# Exploring a minibinder's interface with a RelE/ParE family toxin

The target is a type II toxin-antitoxin system RelE/ParE family toxin from Alphaproteobacteria.

Target sequence: MKVRFSRQARADLAEITAVISRDNPRRAETYTDELEAACTGLSDTPEAFQVFRRRNGQEIRRRPYGNYVILYRINGRHVDILRIIHGARNYQRLFPPPA

Starting binder sequence: QKKKDDDDDDDDWIDLSEFRKIFKKHPELKPEIRRAIKSAGNPREAIRAIKRIFKQYGLPPSDQAADFIFVLLKAA

This is the structural model for those sequences.
Amino acid sequence: MKVRFSRQARADLAEITAVISRDNPRRAETYTDELEAACTGLSDTPEAFQVFRRRNGQEIRRRPYGNYVILYRINGRHVDILRIIHGARNYQRLFPPPA
Amino acid sequence: QKKKDDDDDDDDWIDLSEFRKIFKKHPELKPEIRRAIKSAGNPREAIRAIKRIFKQYGLPPSDQAADFIFVLLKAA
């Protein structure tokens, strides 16, 4: 099963890297690598993490990693990484429940 | 409620699995890309250089992947 990164998830990674790099450039690189590995590792166990939201017949799941949350879905043959967001943010508003 | 025609902006997705395998196998690859970014006179030349390096290592030299790696390594 392939793991794919959305444009927004890639922008999220770059933002996280930039924020950490302001104080610790070496850690920014290693942490970004750890986040990427946590995302790509979902190809082996895509259903291991709980459903966070159901929308339009799709299940959006979340994997915690440190202070961040990986939001993803299983889309047929692919794991789609949707967002990578700090856990303290109100990311629930990005995926509102159905009306 | 049915999904529409499954048109979820699929045209801008990147599969990083092959890139991660090759970067792990070749620890010199990221430093080589960083040097290419530093040597480039502008972002367009940096992207072109990254695509050449991708091709040399058997990676797909796509604009989307080169742009992502450029932005990511420049941010670090």

All structures and binding changes described here come from computation, not experiment.

## 1. Binder positions 16 and 17

Changing Leu16 to Ile and Ser17 to Thr is predicted to boost binding. In the binder's first helix, Leu16 rests against target Phe5, while Ser17 has no lasting partner. Ile16 keeps Phe5, adds target Val3 and Thr40, and forms a backbone hydrogen bond with Val3, whose backbone also bonds to binder Thr17. The pair seems to fasten the binder along the target's strand, and this mutant becomes the incumbent.

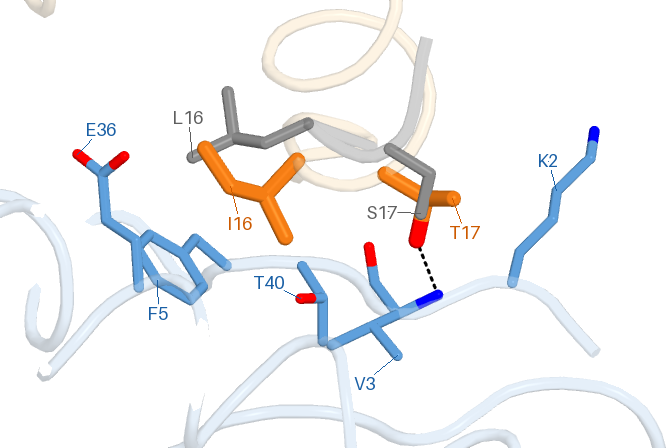
Leu16 to Ile and Ser17 to Thr near target Val3, Phe5 and Thr40, with old side chains gray, new ones orange and target residues blue. These views use one predicted model apiece and draw its polar contacts as dashes; the text follows the consensus of the predictions, so the two can differ.

## 2. Binder positions 13 and 16

With Trp13 to Glu and Ile16 to Met, predicted affinity falls sharply. The tryptophan, on the binder's strand, covers target Arg4, Phe5, Ser6 and Asp80. Glutamate forms a salt bridge with Arg4 but gives up most of that coverage and brings negative charge near Asp80. Met16 trades target Val3 and Thr40 packing for Glu36. Either replacement could contribute, and neither is kept.

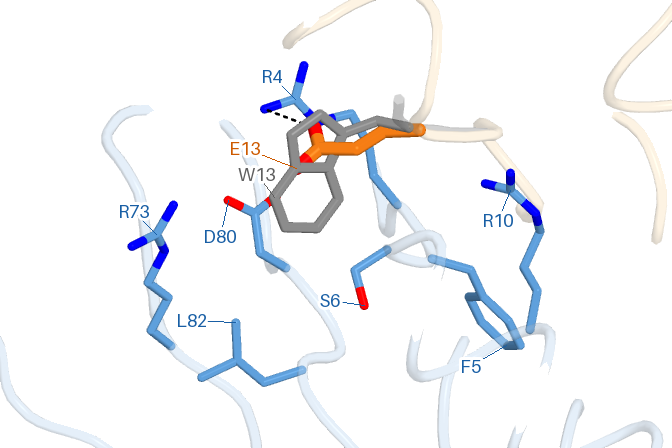
Trp13 to Glu beside target Arg4, Phe5, Ser6 and Asp80.

## 3. Binder position 15

Asp15 to Arg is predicted to destabilize the complex severely. The aspartate lies on the binder's strand against target Lys2, whereas the mutant has no reliable docked position. A long, positive side chain is plausibly repelled by Lys2 and nearby target Arg4. Asp15 stays.

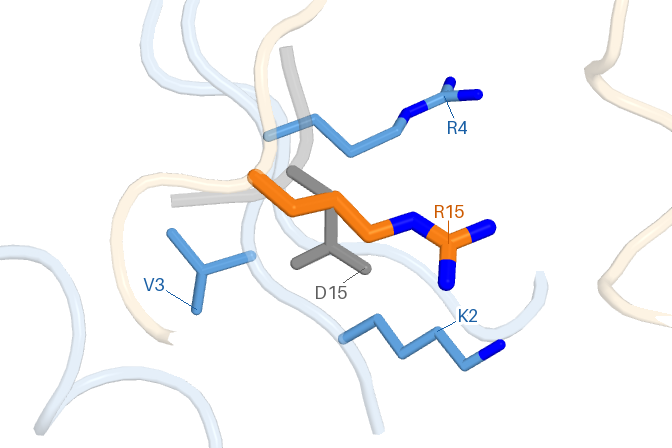
Asp15 to Arg near target Lys2, Val3 and Arg4.

## 4. Binder position 76

Ala76 to Gln is predicted to be helpful. This last binder residue retains its backbone hydrogen bond to target Ser21, and the longer side chain now lies against target Thr17 and Glu29. Glutamine probably suits this polar patch by adding contact without charge. The mutant takes over as incumbent.

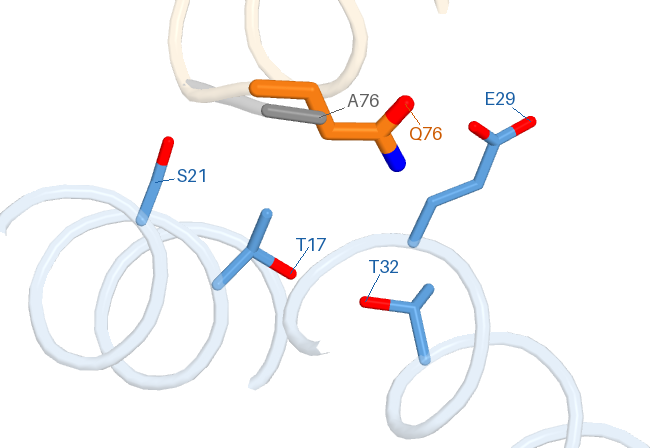
Ala76 to Gln among target Thr17, Ser21 and Glu29.

## 5. Binder position 14

The modelled interaction gets much weaker with Ile14 to Tyr. Isoleucine pairs its backbone with target Phe5 and leans on target Arg10, but the tyrosine mutant cannot be placed with confidence. A rigid ring tipped with a hydroxyl may fit poorly so close to the paired strands. The incumbent stands.

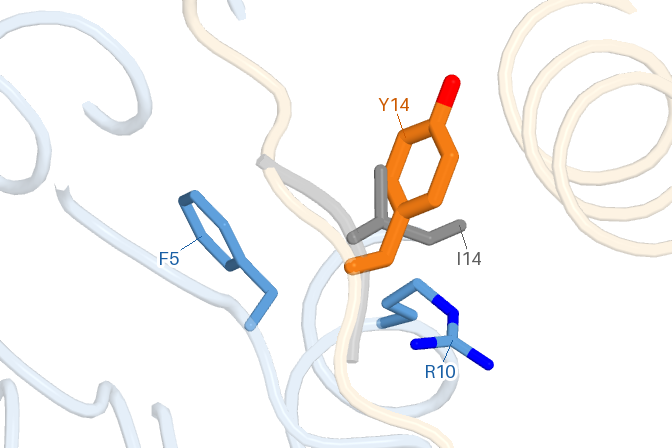
Ile14 to Tyr beside target Phe5 and Arg10.

## 6. Binder positions 10, 68 and 72

Predicted affinity rises with Asp10 to Glu, Phe68 to Tyr and Leu72 to Ile. In the binder's fourth helix, Tyr68 preserves the ring's contacts with target Phe5, Arg10 and Leu13 and adds a hydrogen bond to target Glu36. Ile72 still meets target Leu13 and Thr32, exchanging Thr17 for Ala14. Loop position 10 has no persistent contact either way.

Nearby, binder Gln76 gains a hydrogen bond to target Thr17, while binder Ala75 lets go of target Thr17 and Ser21. The tyrosine hydroxyl is an appealing explanation, but its effect is not isolated. All three replacements enter the incumbent.

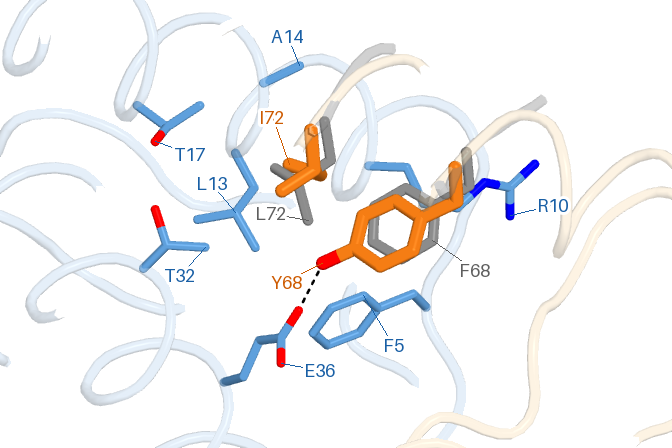
Phe68 to Tyr and Leu72 to Ile against target Phe5, Arg10, Leu13, Ala14, Thr32 and Glu36.

## 7. Binder positions 14, 68 and 72

Together, Ile14 to Tyr, Tyr68 to Asn and Ile72 to Thr are predicted to diminish binding greatly. No dependable pose emerges. Smaller, polar residues at 68 and 72 would probably cover target Phe5 and Leu13 poorly, but Tyr14 alone is already damaging in mutant 5, so their share is unknown. All are dropped.

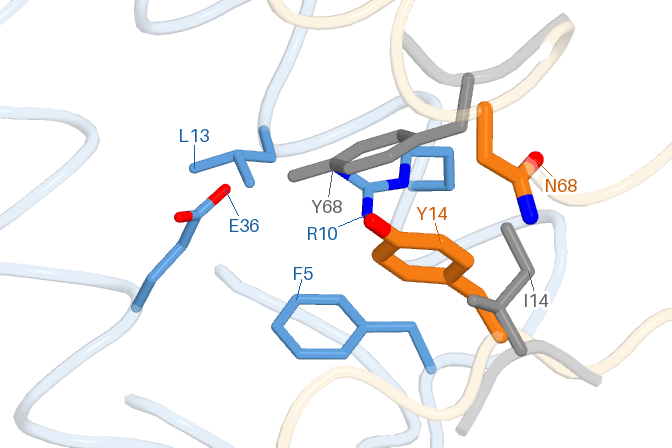
Ile14 to Tyr and Tyr68 to Asn near target Phe5, Arg10, Leu13 and Glu36.

## 8. Binder position 14

Ile14 to Val is predicted to be harmless, with no clear gain. Valine maintains the backbone pairing with target Phe5 and the contact with target Arg10, suggesting that isoleucine's extra carbon is dispensable. Farther away, binder Ala75 regains target Thr17 and Ser21 as Gln76 loses its bond to that threonine. The incumbent keeps Ile14.

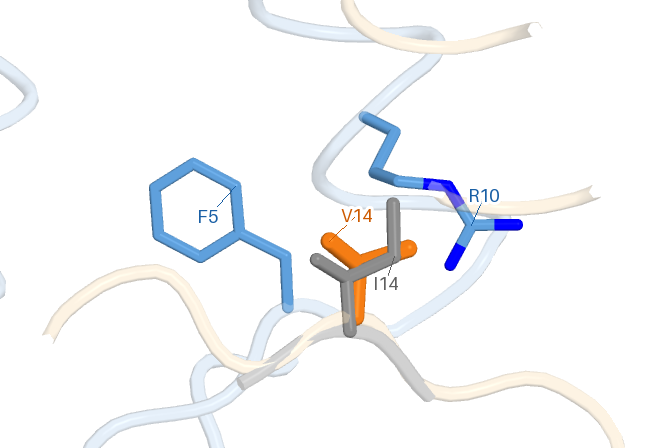
Ile14 to Val next to target Phe5 and Arg10.

## 9. Binder positions 11, 20 and 72

Combining Asp11 to Arg, Arg20 to Phe and Ile72 to Phe is predicted to be very harmful. The mutant's placement is uncertain, leaving only the old contacts as clues. Arg20, in the first helix, forms salt bridges with target Asp33 and Glu36, which phenylalanine cannot do. Phe72 might also crowd target Leu13, and Arg11 puts positive charge in a loop near target Arg7. None is retained.

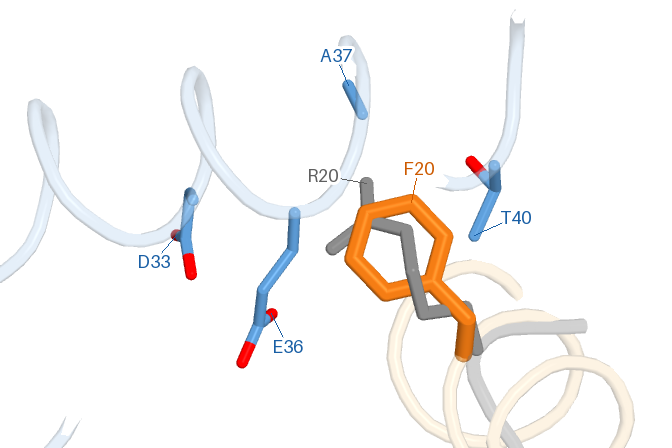
Arg20 to Phe facing target Asp33, Glu36, Ala37 and Thr40.

## 10. Binder positions 11, 16 and 34

Predicted affinity falls steeply with Asp11 to Asn, Ile16 to Glu and Arg34 to Pro. The model finds no convincing binding arrangement. Asp11 only grazes target Arg7, so the other replacements are likelier causes. Glu16 would put charge against hydrophobic target Val3 and Phe5, while Pro34 removes the salt bridge to target Glu29 and may distort the binder's second helix. The incumbent remains.

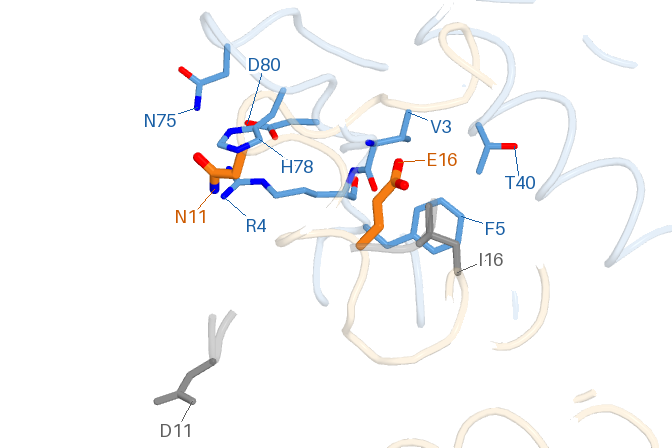
Ile16 to Glu and Asp11 to Asn, overlaid on the incumbent's pose, with target Val3, Arg4, Phe5, Thr40 and Asp80.

## 11. Binder positions 15, 17 and 64

Asp15 to Asn, Thr17 to Val and Gln64 to Asn are jointly predicted to diminish binding. Asn15 still touches target Lys2 but lacks the salt bridge that aspartate makes in the incumbent. Val17 sits against target Val3 and Thr40, yet has no hydroxyl to bond with the Val3 backbone. Position 64, in the fourth helix, just brushes target Arg10 either way. Lost polar contacts may explain the decline, and the mutant is set aside.

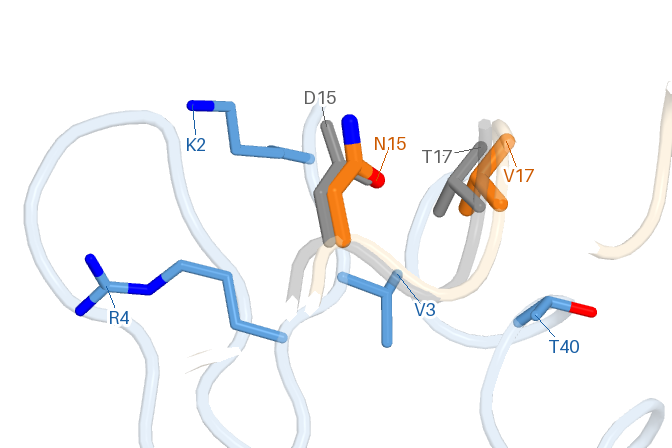
Asp15 to Asn and Thr17 to Val near target Lys2, Val3, Arg4 and Thr40.

## 12. Binder positions 11, 17 and 34

With Asp11 to Gly, Thr17 to Val and Arg34 to Lys, the modelled interaction gets far weaker. Val17 again swaps the hydrogen bond to target Val3 for packing. Lys34 preserves the salt bridge to target Glu29, and Gly11 loses only a glancing touch on target Arg7. The binder's C-terminal region both gains and loses contacts. Val17 is a recurring suspect, but these changes do not account for so large a drop. Nothing is carried forward.

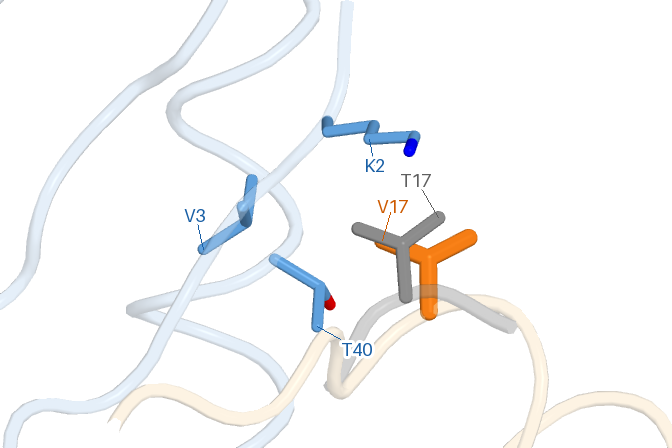
Thr17 to Val beside target Lys2, Val3 and Thr40.

## 13. Binder positions 14, 15 and 76

The combination of Ile14 to Arg, Asp15 to Gln and Gln76 to Met is predicted to destabilize the complex strongly. Its pose is unresolved. Arg14 would face the like charge of target Arg10, Gln15 cannot form a salt bridge with target Lys2, and Met76 lacks the amide suited to bonding with target Thr17. Their effects cannot be separated, and the incumbent holds.

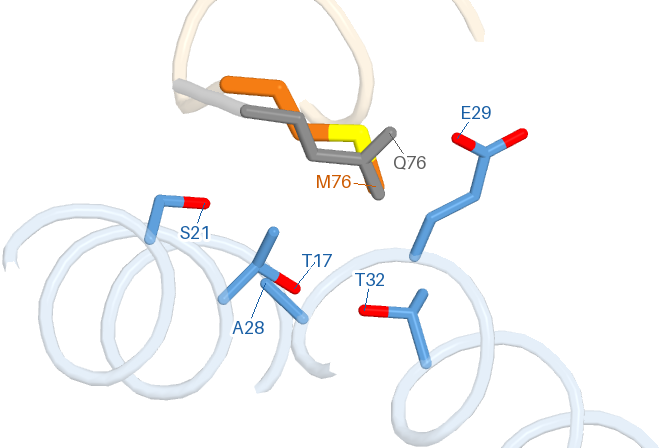
Gln76 to Met among target Thr17, Ser21 and Glu29.

## 14. Binder position 42

Asn42 to Ser leaves predicted affinity essentially unchanged. Neither residue in this binder loop engages the target consistently, which probably explains the indifference. Asn42 is retained.

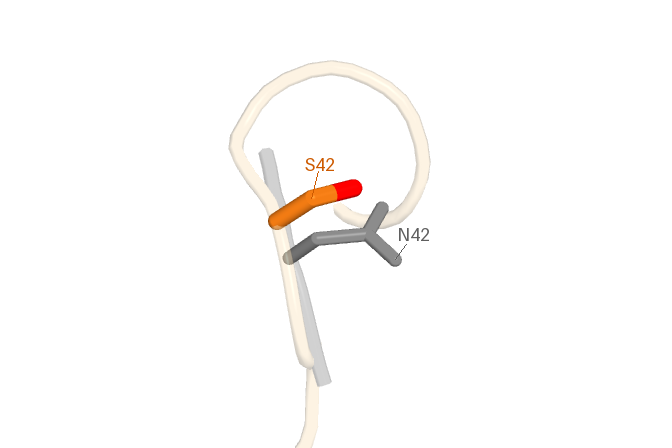
Asn42 to Ser, with no target residue near enough to draw.

## 15. Binder positions 13, 14 and 34

Trp13 to His, Ile14 to Asp and Arg34 to Tyr are predicted to be highly harmful together. No trustworthy complex results. Histidine offers less surface for target Arg4, Phe5, Ser6 and Asp80, and tyrosine cannot supply the salt bridge to target Glu29. Asp14 might attract target Arg10, but aspartate generally favors strands less than isoleucine does. The mutant is discarded.

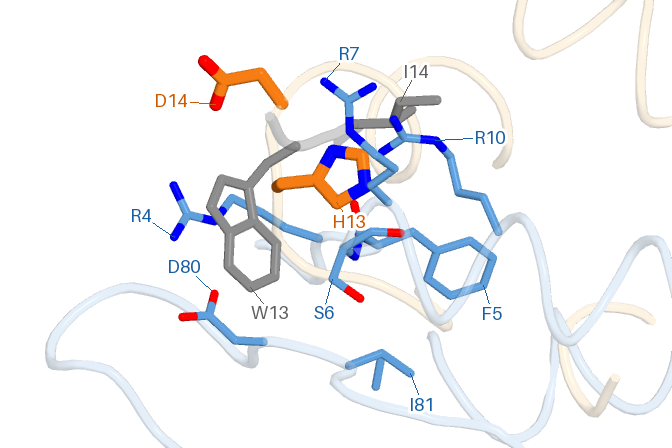
Trp13 to His and Ile14 to Asp, overlaid on the incumbent's pose, near target Arg4, Phe5, Ser6, Arg10 and Asp80.

## 16. Binder positions 12 and 14

Predicted affinity falls with Asp12 to Trp and Ile14 to Phe. In the loop before the binder's strand, Trp12 keeps the backbone hydrogen bond to target Arg10 but replaces the salt bridge to target Arg7 with packing. Phe14 preserves its predecessor's contacts and also presses against target Phe5, so a ring can be accommodated here. The lost charge pair may outweigh the added packing, though neither replacement is tested alone. Both are dropped.

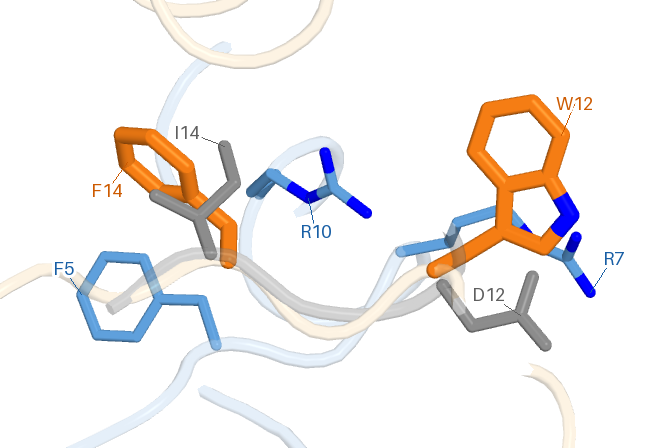
Asp12 to Trp and Ile14 to Phe near target Phe5, Arg7 and Arg10.

## 17. Binder positions 11, 14 and 15

Asp11 to Thr, Ile14 to Met and Asp15 to Asn are predicted to be roughly neutral as a set. Flexible Met14 keeps the pairing with target Phe5 and the contact with target Arg10. Thr11 drifts from target Arg7, and Asn15 only skims target Lys2, Val3 and Arg4, while binder Ile16 and Tyr68 gain packing on target Glu36. The Lys2 salt bridge thus looks dispensable here, which adds to the suspicion on Val17 in mutant 11. The incumbent is unchanged.

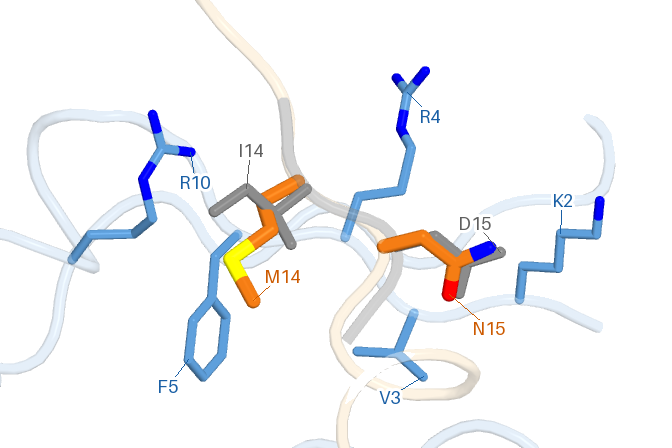
Ile14 to Met and Asp15 to Asn along target Lys2, Val3, Arg4, Phe5 and Arg10.

## The final design and what the target favors

The best design overall is mutant 6, carrying Glu10, Ile16, Thr17, Tyr68, Ile72 and Gln76. It has a confidently modelled interface and is predicted to bind far more strongly than the starting binder.

Final binder sequence: QKKKDDDDDEDDWIDITEFRKIFKKHPELKPEIRRAIKSAGNPREAIRAIKRIFKQYGLPPSDQAADYIFVILKAQ

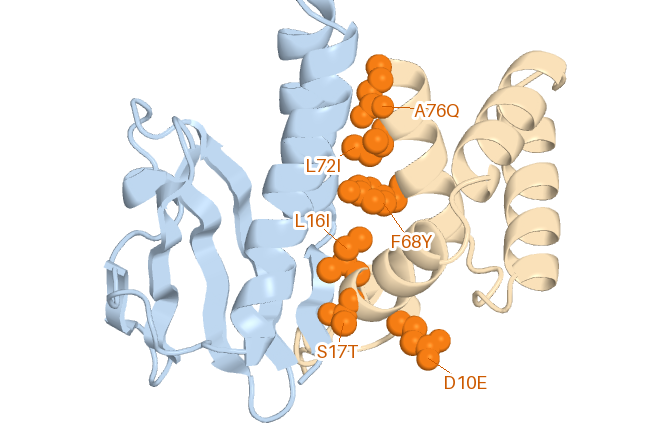
The final complex, with the target pale blue, the binder pale orange and side chains that differ from the start as orange spheres.

The predictions favor a binder that follows the target's strand at Val3 and Phe5, using backbone hydrogen bonds from binder positions 14 and 16 and a hydrogen-bonding Thr17. They favor broad Trp13, an aliphatic residue at 14 (Ile, Val or apparently Met) and hydrophobic Ile16. Against the target's helices, Tyr68 and Ile72 cover Leu13, with the tyrosine also bonding to Glu36, while Gln76 extends over target Thr17 and Glu29.

Around this core, the favored design matches charges: binder Asp12 to target Arg7, Arg20 to target Asp33 and Glu36, and Arg34 to target Glu29. Position 15 suits Asp and can tolerate Asn.

The clearest replacements to avoid are Tyr14 and Arg15, each predicted to be very harmful alone. With less certainty, since they appear only in combinations, the predictions also disfavor shrinking Trp13, placing charge at 14 or 16, removing the hydroxyl at 17, and giving up the salt bridges at 12, 20 and 34.